User: What chemical problem does a binder face on the CARD domain-containing protein from Amphimedon queenslandica?

Expert: It must cover a largely helical, hydrophobic surface while accommodating the charged side chains around it. All structures and binding effects here are computed, not measured.

User: The target sequence is MTECTGMIKERLDLNTLVDKLLEKRMINEREKTKVLDERCGLTANQRMDELLSLVKASIREDGEDFGLFLEIIKQENTRRADRLAQTLLDNYKRLL

The starting minibinder, 82 residues long, is PSERERMEAILRKARRLKRIGRREVAMLRREGIVSEGMAYFLKSLVDLFADLAETTDSLRDLEIYASTLEMLVKVLEEWRAQ

Computed backbone of the complex, before any changes:
Amino acid sequence: MTECTGMIKERLDLNTLVDKLLEKRMINEREKTKVLDERCGLTANQRMDELLSLVKASIREDGEDFGLFLEIIKQENTRRADRLAQTLLDNYKRLL
Amino acid sequence: PSERERMEAILRKARRLKRIGRREVAMLRREGIVSEGMAYFLKSLVDLFADLAETTDSLRDLEIYASTLEMLVKVLEEWRAQ
């Protein structure tokens, strides 16, 4: 039986992640526009790299943004990704 | 041990966890357990947490980042073992 089994099928939606980071003010509108600008010819992976570089900078400026980031990735609509993010968040909260 | 010595020990562990985490993500991808997009994201999380550990001057933050990385690696290993 070769039908789809065992594969985690979710993809992280870059637009959703960007919007949630903007909502929490970890990035600003200019940064959102730059990450999503189709004219730059960036691949999805390169856009993710750019976005996570901004997340890193935000966390380095304010360490509490680490917990906000974990909350943001928890809100993805996949069962295994939700469990992963919740596990990381629970661990973070135990360390506070 | 001094705070500097404790931080260096934690950082060595974080570097090892980074190598393990990247390997585990690659295996999850090759075995078809995660999609290409998810594999890239997971590898990026491993790199992010390791880089935060490399660049902080705070023992408390280093402990948090290294512990988070360790938990991520543990979850990836569990996913592979199913």

Each mutant carries substitutions in the parent, the best binder so far. Is Leu11Val/Met38Phe/Tyr40His/Ser44Ala harmful or helpful?

Expert: Helpful, by prediction, so this becomes the parent. On the binder's second helix, Phe38 extends methionine's contact with target Glu10 to Arg11 and Ala81. His40 keeps tyrosine's hydrogen bond to target Asp49 and adds one to the Asn45 backbone. Either may help, since positions 11 and 44 make little or no contact.

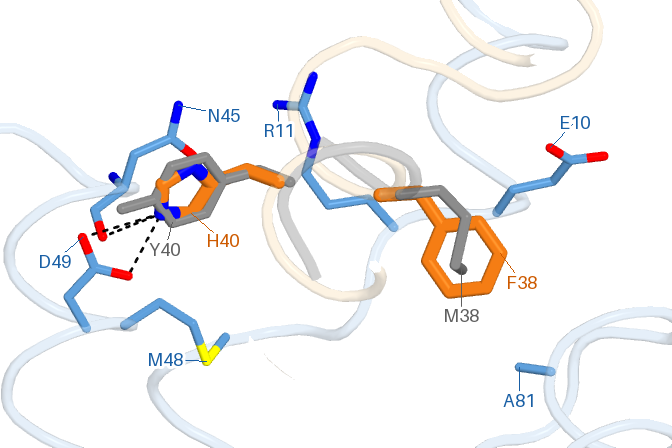
Tyr40His and Met38Phe (old side chains gray, new orange) with target Glu10, Asn45 and Asp49 (blue). These views use one predicted model apiece and draw its polar contacts as dashes; the description keeps to bonds found in a majority of the models.

User: Is binding preserved in Phe38Tyr/Leu42Lys/Ala44Glu/Thr68Leu?

Expert: No, it is predicted to fall sharply. Tyr38 loses target Arg11 and Ala81, and Glu44 puts negative charge beside target Asp49. On the third helix, Leu68 reaches more of the target, but binder Ser67 loses its hydrogen bond to target Asn91. Repulsion and crowding may outweigh Lys42's new salt bridge to target Asp82.

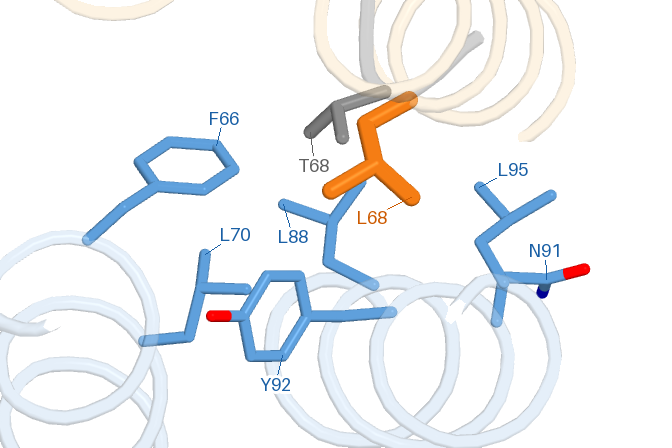
Thr68Leu with target Phe66, Leu88 and Asn91.

User: How does Asp61His/Thr68Ser/Glu77Gln change affinity?

Expert: It probably leaves it about unchanged in the model, and the parent stays. Ser68, a methyl group smaller, keeps target Phe66 but gives up Leu88, a contact that seems dispensable. His61 only grazes the target, and position 77 makes no lasting contact.

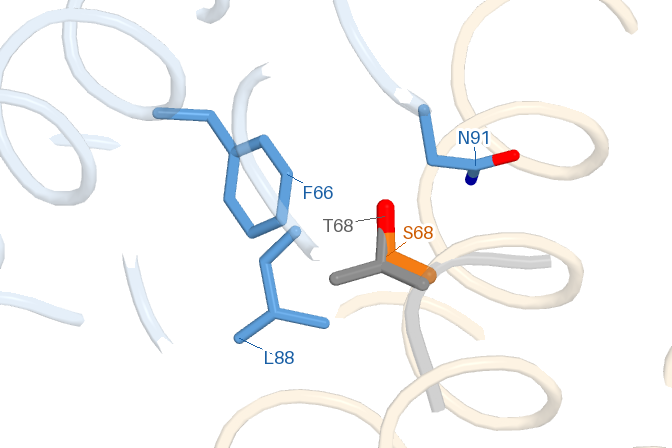
Thr68Ser with target Phe66 and Leu88.

User: Does Ile64Met/Tyr65Gln bind better than the parent?

Expert: No, predicted binding declines steeply. Met64, on the third helix, trades target Phe66 for Leu96. Gln65 still touches Phe66, but with a polar amide replacing an aromatic ring. Both plausibly weaken the hydrophobic cover over that phenylalanine.

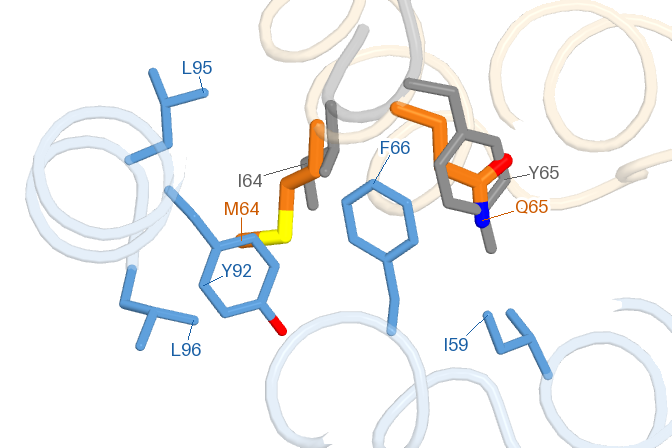
Ile64Met and Tyr65Gln with target Phe66 and Leu96.

User: Is Leu48Phe/Phe49His/Leu72Val/Val75Ile likely to be harmful?

Expert: Yes, it is predicted to be very harmful. Phe48 gains target Leu52, Val55 and Ile59, but the more polar His49 loses Leu88. Val72 shifts from target Leu84 to Leu88, while Ile75 keeps valine's partners. Binder Phe41 also loses target Met48, suggesting that the second helix sits less well.

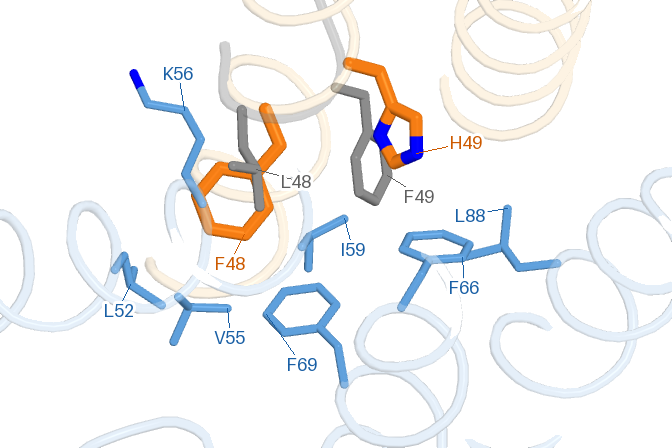
Leu48Phe and Phe49His with target Val55, Phe66 and Leu88.

User: Characterise the effect of Phe41Lys/Leu52Gln.

Expert: Unfavourable: modelled binding suffers. Lys41 loses the ring's contacts with target Leu12 and Leu52, keeping Met48 and gaining Ile72. Gln52 keeps target Ile59 but loses Phe66. Both put polar groups against greasy surface, which probably costs hydration without offering a partner.

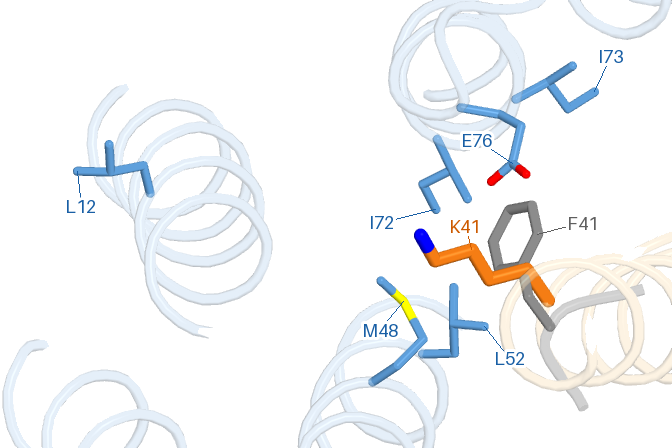
Phe41Lys with target Leu12, Met48 and Leu52.

User: Is Arg60Gly/Glu63Gln/Tyr65Leu harmful or helpful?

Expert: Harmful, the prediction suggests. Positions 60 and 63 lose only glancing contacts near target Leu95. Leu65 still meets target Phe66, but binder Ile64 no longer does. The missing ring may matter, or glycine may loosen the third helix.

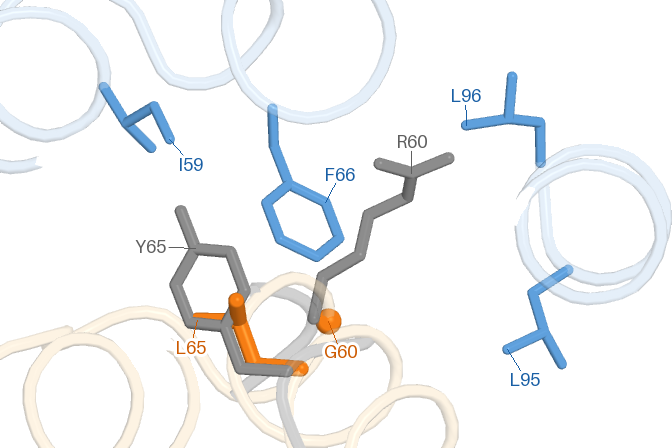
Tyr65Leu and Arg60Gly with target Phe66 and Leu95.

User: Does binding survive Ile33Phe/Leu45Lys/Leu52Ile/Thr55Ile?

Expert: It is predicted to drop severely, and no reliable bound arrangement emerges, so new contacts are unknown. In the parent, loop residue Ile33 grazes target Arg80, Leu45 rests on Phe69, Leu52 covers Ile59 and Phe66, and Thr55 hydrogen-bonds to Arg60. Burying Lys45 is one suspect, and losing the threonine hydroxyl another.

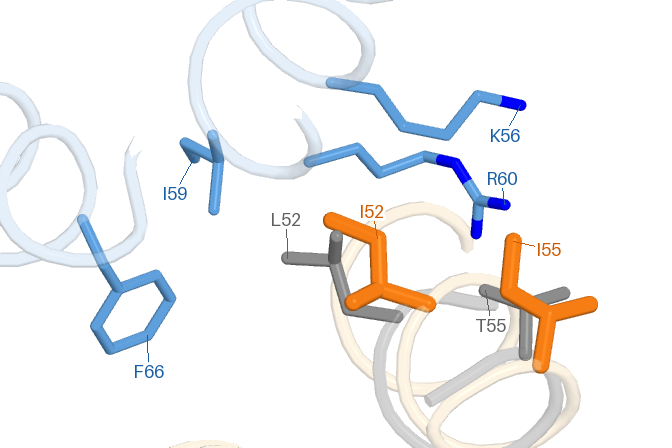
Leu52Ile and Thr55Ile, overlaid on the parent's pose, with target Ile59, Arg60 and Phe66.

User: What does Asp51Leu/Thr68Pro do to affinity?

Expert: It probably lowers it greatly, going by the model. Leu51 still touches target Lys56 but cannot form aspartate's salt bridge. Proline lacks a backbone NH and may distort the third helix, which would fit binder Ile64 losing target Phe66 and Leu95.

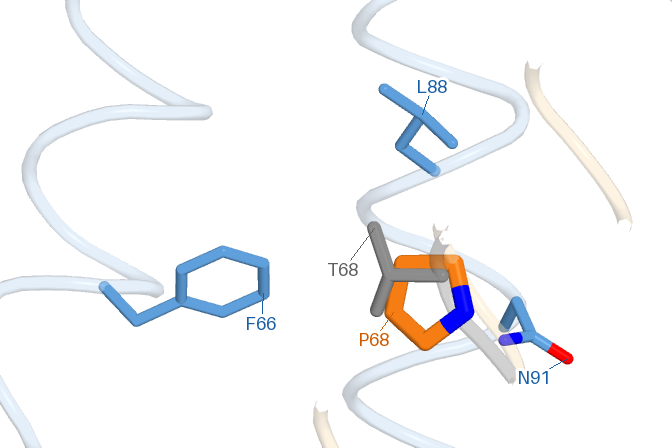
Thr68Pro with target Phe66 and Leu88.

User: Compared with the parent, does His40Gly/Ala44Ser/Leu48Phe/Leu72Met improve binding?

Expert: No, computed binding declines. Gly40 forfeits the hydrogen bonds to target Asn45 and Asp49, which may be the main cost. Ser44 bonds to Asp49 instead, Phe48 again spreads its contacts, and Met72 keeps target Leu84, but these evidently do not compensate.

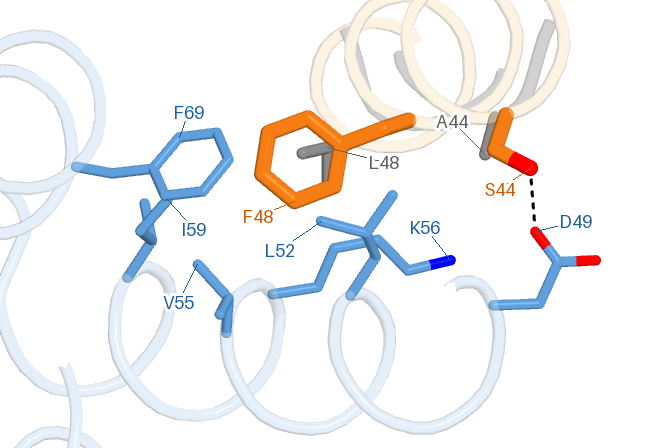
Leu48Phe and Ala44Ser with target Asp49, Val55 and Ile59.

User: Is Phe41Met/Phe49Met likely to hurt?

Expert: Yes, a large loss is expected. Met41 keeps target Leu12 but loses Met48 and Leu52, while Met49 keeps Phe66 but loses Leu88. Hydrophobicity alone seems insufficient: a flexible chain covers less than a broad, rigid ring.

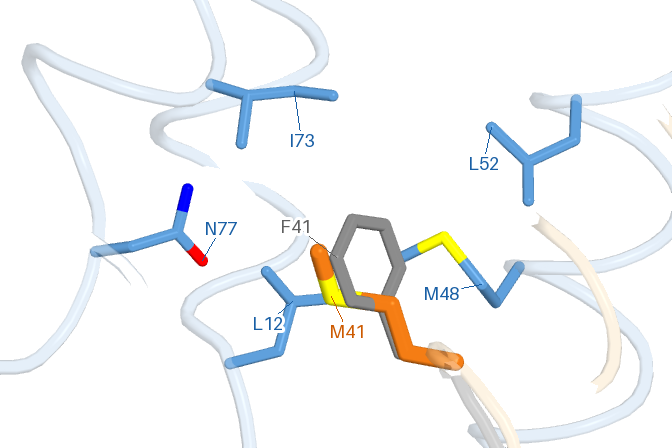
Phe41Met with target Leu12, Met48 and Leu52.

User: How would you characterise Phe41Leu/Ala44Glu/Phe49Leu?

Expert: Strongly unfavourable in the prediction. Leu41 falls short of target Leu52, and Leu49 of target Leu88. Binder Leu45 and Leu48 both lose target Phe69. Glu44 again sits near target Asp49, so repulsion may compound the loss of the rings.

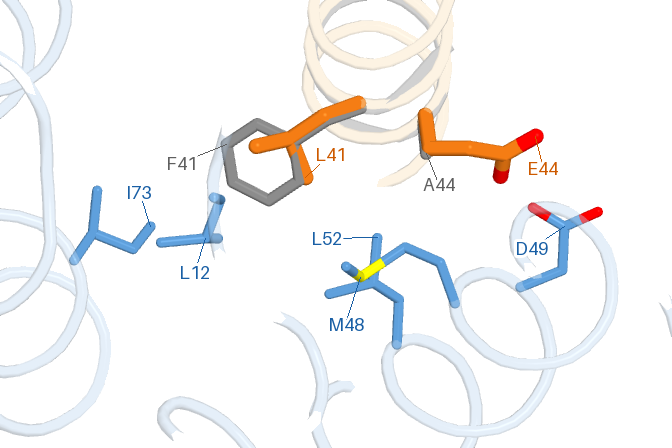
Phe41Leu and Ala44Glu with target Asp49 and Leu52.

User: Is His40Gln/Met71Glu harmful or helpful?

Expert: Harmful, according to the model, though the contacts do not explain it well. Gln40 keeps both hydrogen bonds, and Glu71, on the third helix, adds target Thr87 and Leu88 to Asn91. Placing a carboxylate against leucine could be costly.

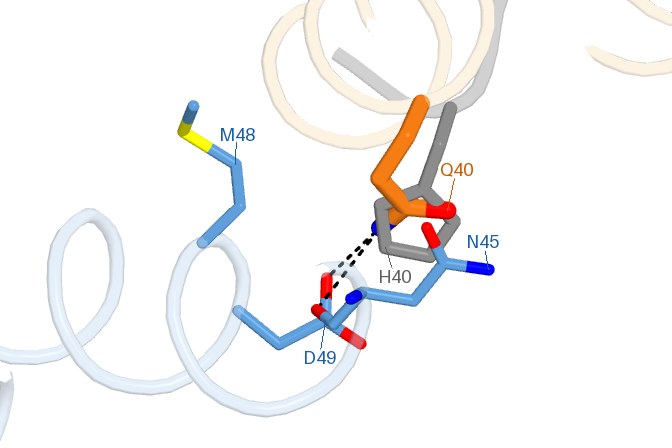
His40Gln with target Asn45, Met48 and Asp49.

User: Is binding preserved in Leu42Val/Arg60Leu/Thr68Ser?

Expert: Preserved and improved, as predicted, making this the new parent. Val42 loses a faint contact with target Leu84, Leu60 just brushes Leu95, and Ser68 again keeps only Phe66. Elsewhere, binder Phe41 and Leu45 gain target Ile73, and Phe38 moves from Glu10 to Arg80. The second helix may settle differently, but no single substitution can be credited.

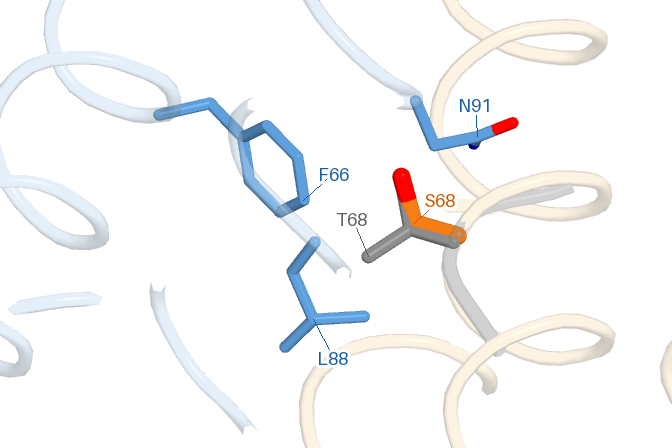
Thr68Ser with target Phe66 and Leu88.

User: How does Ser35Asp/His40Glu change affinity?

Expert: It probably lowers it markedly in the model. Asp35, in the loop before the second helix, loses serine's hydrogen bond to the target Glu10 backbone. Glu40 loses its bonds to target Asn45 and Asp49. Both replace hydrogen-bond donors with carboxylates, which likely suit this acidic area poorly.

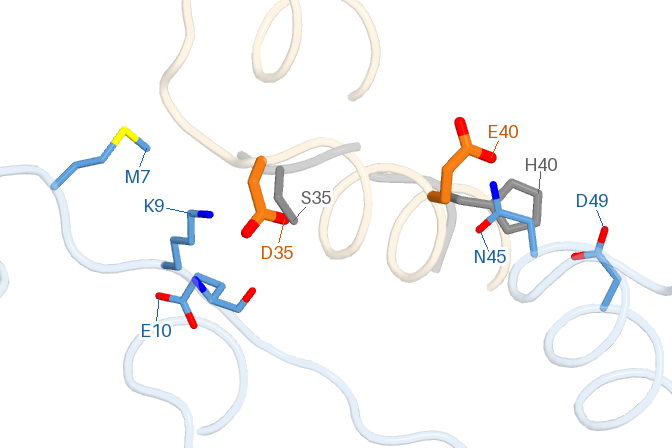
His40Glu and Ser35Asp with target Glu10, Asn45 and Asp49.

User: Does Met71Gln/Leu76Ala improve on the parent?

Expert: Yes, predicted binding improves, and both substitutions carry forward. Gln71 keeps target Asn91 while releasing Thr87 and Leu88, and position 76 makes no lasting contact either way. In the binder's loop, the Ile33 backbone gains a hydrogen bond to target Arg80, and Val34 settles against that arginine. This may help, though its link to the substitutions is unclear.

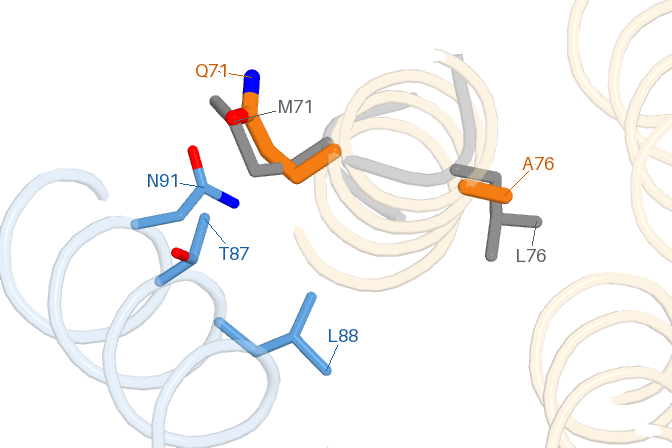
Met71Gln and Leu76Ala with target Thr87, Leu88 and Asn91.

User: Is Phe38Asp/His40Phe/Leu48Phe/Leu72Met likely to be harmful?

Expert: Yes, predicted binding is far weaker. Asp38 exchanges contacts with target Arg80 and Ala81 for a likely repulsion from Glu10. Phe40 touches target Asn45 and Asp49 but loses both hydrogen bonds. Phe48 and Met72 widen their contacts, yet binder Phe41 loses target Leu52 and Ile73.

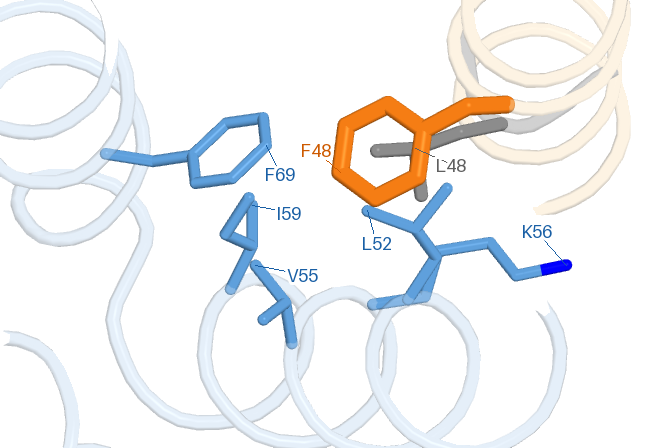
Leu48Phe with target Leu52, Val55 and Ile59.

User: Which design is best overall?

Expert: The Met71Gln/Leu76Ala mutant, which has a confidently modelled interface and is predicted to bind far better than the start. It also inherits Leu11Val/Met38Phe/Tyr40His/Ser44Ala and Leu42Val/Arg60Leu/Thr68Ser.

Its sequence is PSERERMEAIVRKARRLKRIGRREVAMLRREGIVSEGFAHFVKALVDLFADLAETTDSLLDLEIYASSLEQLVKVAEEWRAQ

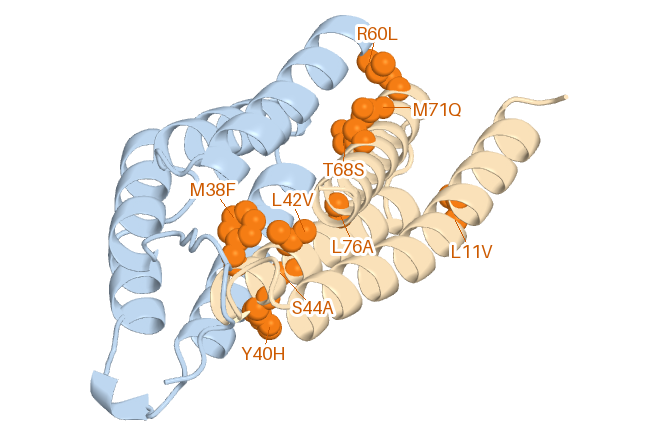
The final complex, target pale blue and binder pale orange, with side chains that differ from the start as orange spheres.

User: What does this target want from a binder?

Expert: The predictions favour a hydrophobic core with well-matched polar edges, though substitutions came in groups, so individual roles are inferred. Binder positions 41 and 49 suit phenylalanine, one covering target Leu12, Met48, Leu52 and Ile73, the other Phe66 and Leu88. Binder Leu45 and Leu48 cover target Phe69, while binder Leu52, Ile64 and Tyr65 surround target Phe66. Binder Phe38 rests on target Arg80 and Ala81.

At the edges, they favour binder Ser35 and His40 as hydrogen-bond donors, Asp51 opposite target Lys56, and Thr55 opposite target Arg60. Small residues suit binder positions 44 and 68, and neutral glutamine suits 71.

They disfavour acids at binder positions 35, 38, 40 and 44, near target Glu10 and Asp49, as well as polar groups in the core and proline or glycine in the helices. Extra contact is no guarantee: every mutant with Phe48 reaches more target residues from that position, yet is predicted to bind worse.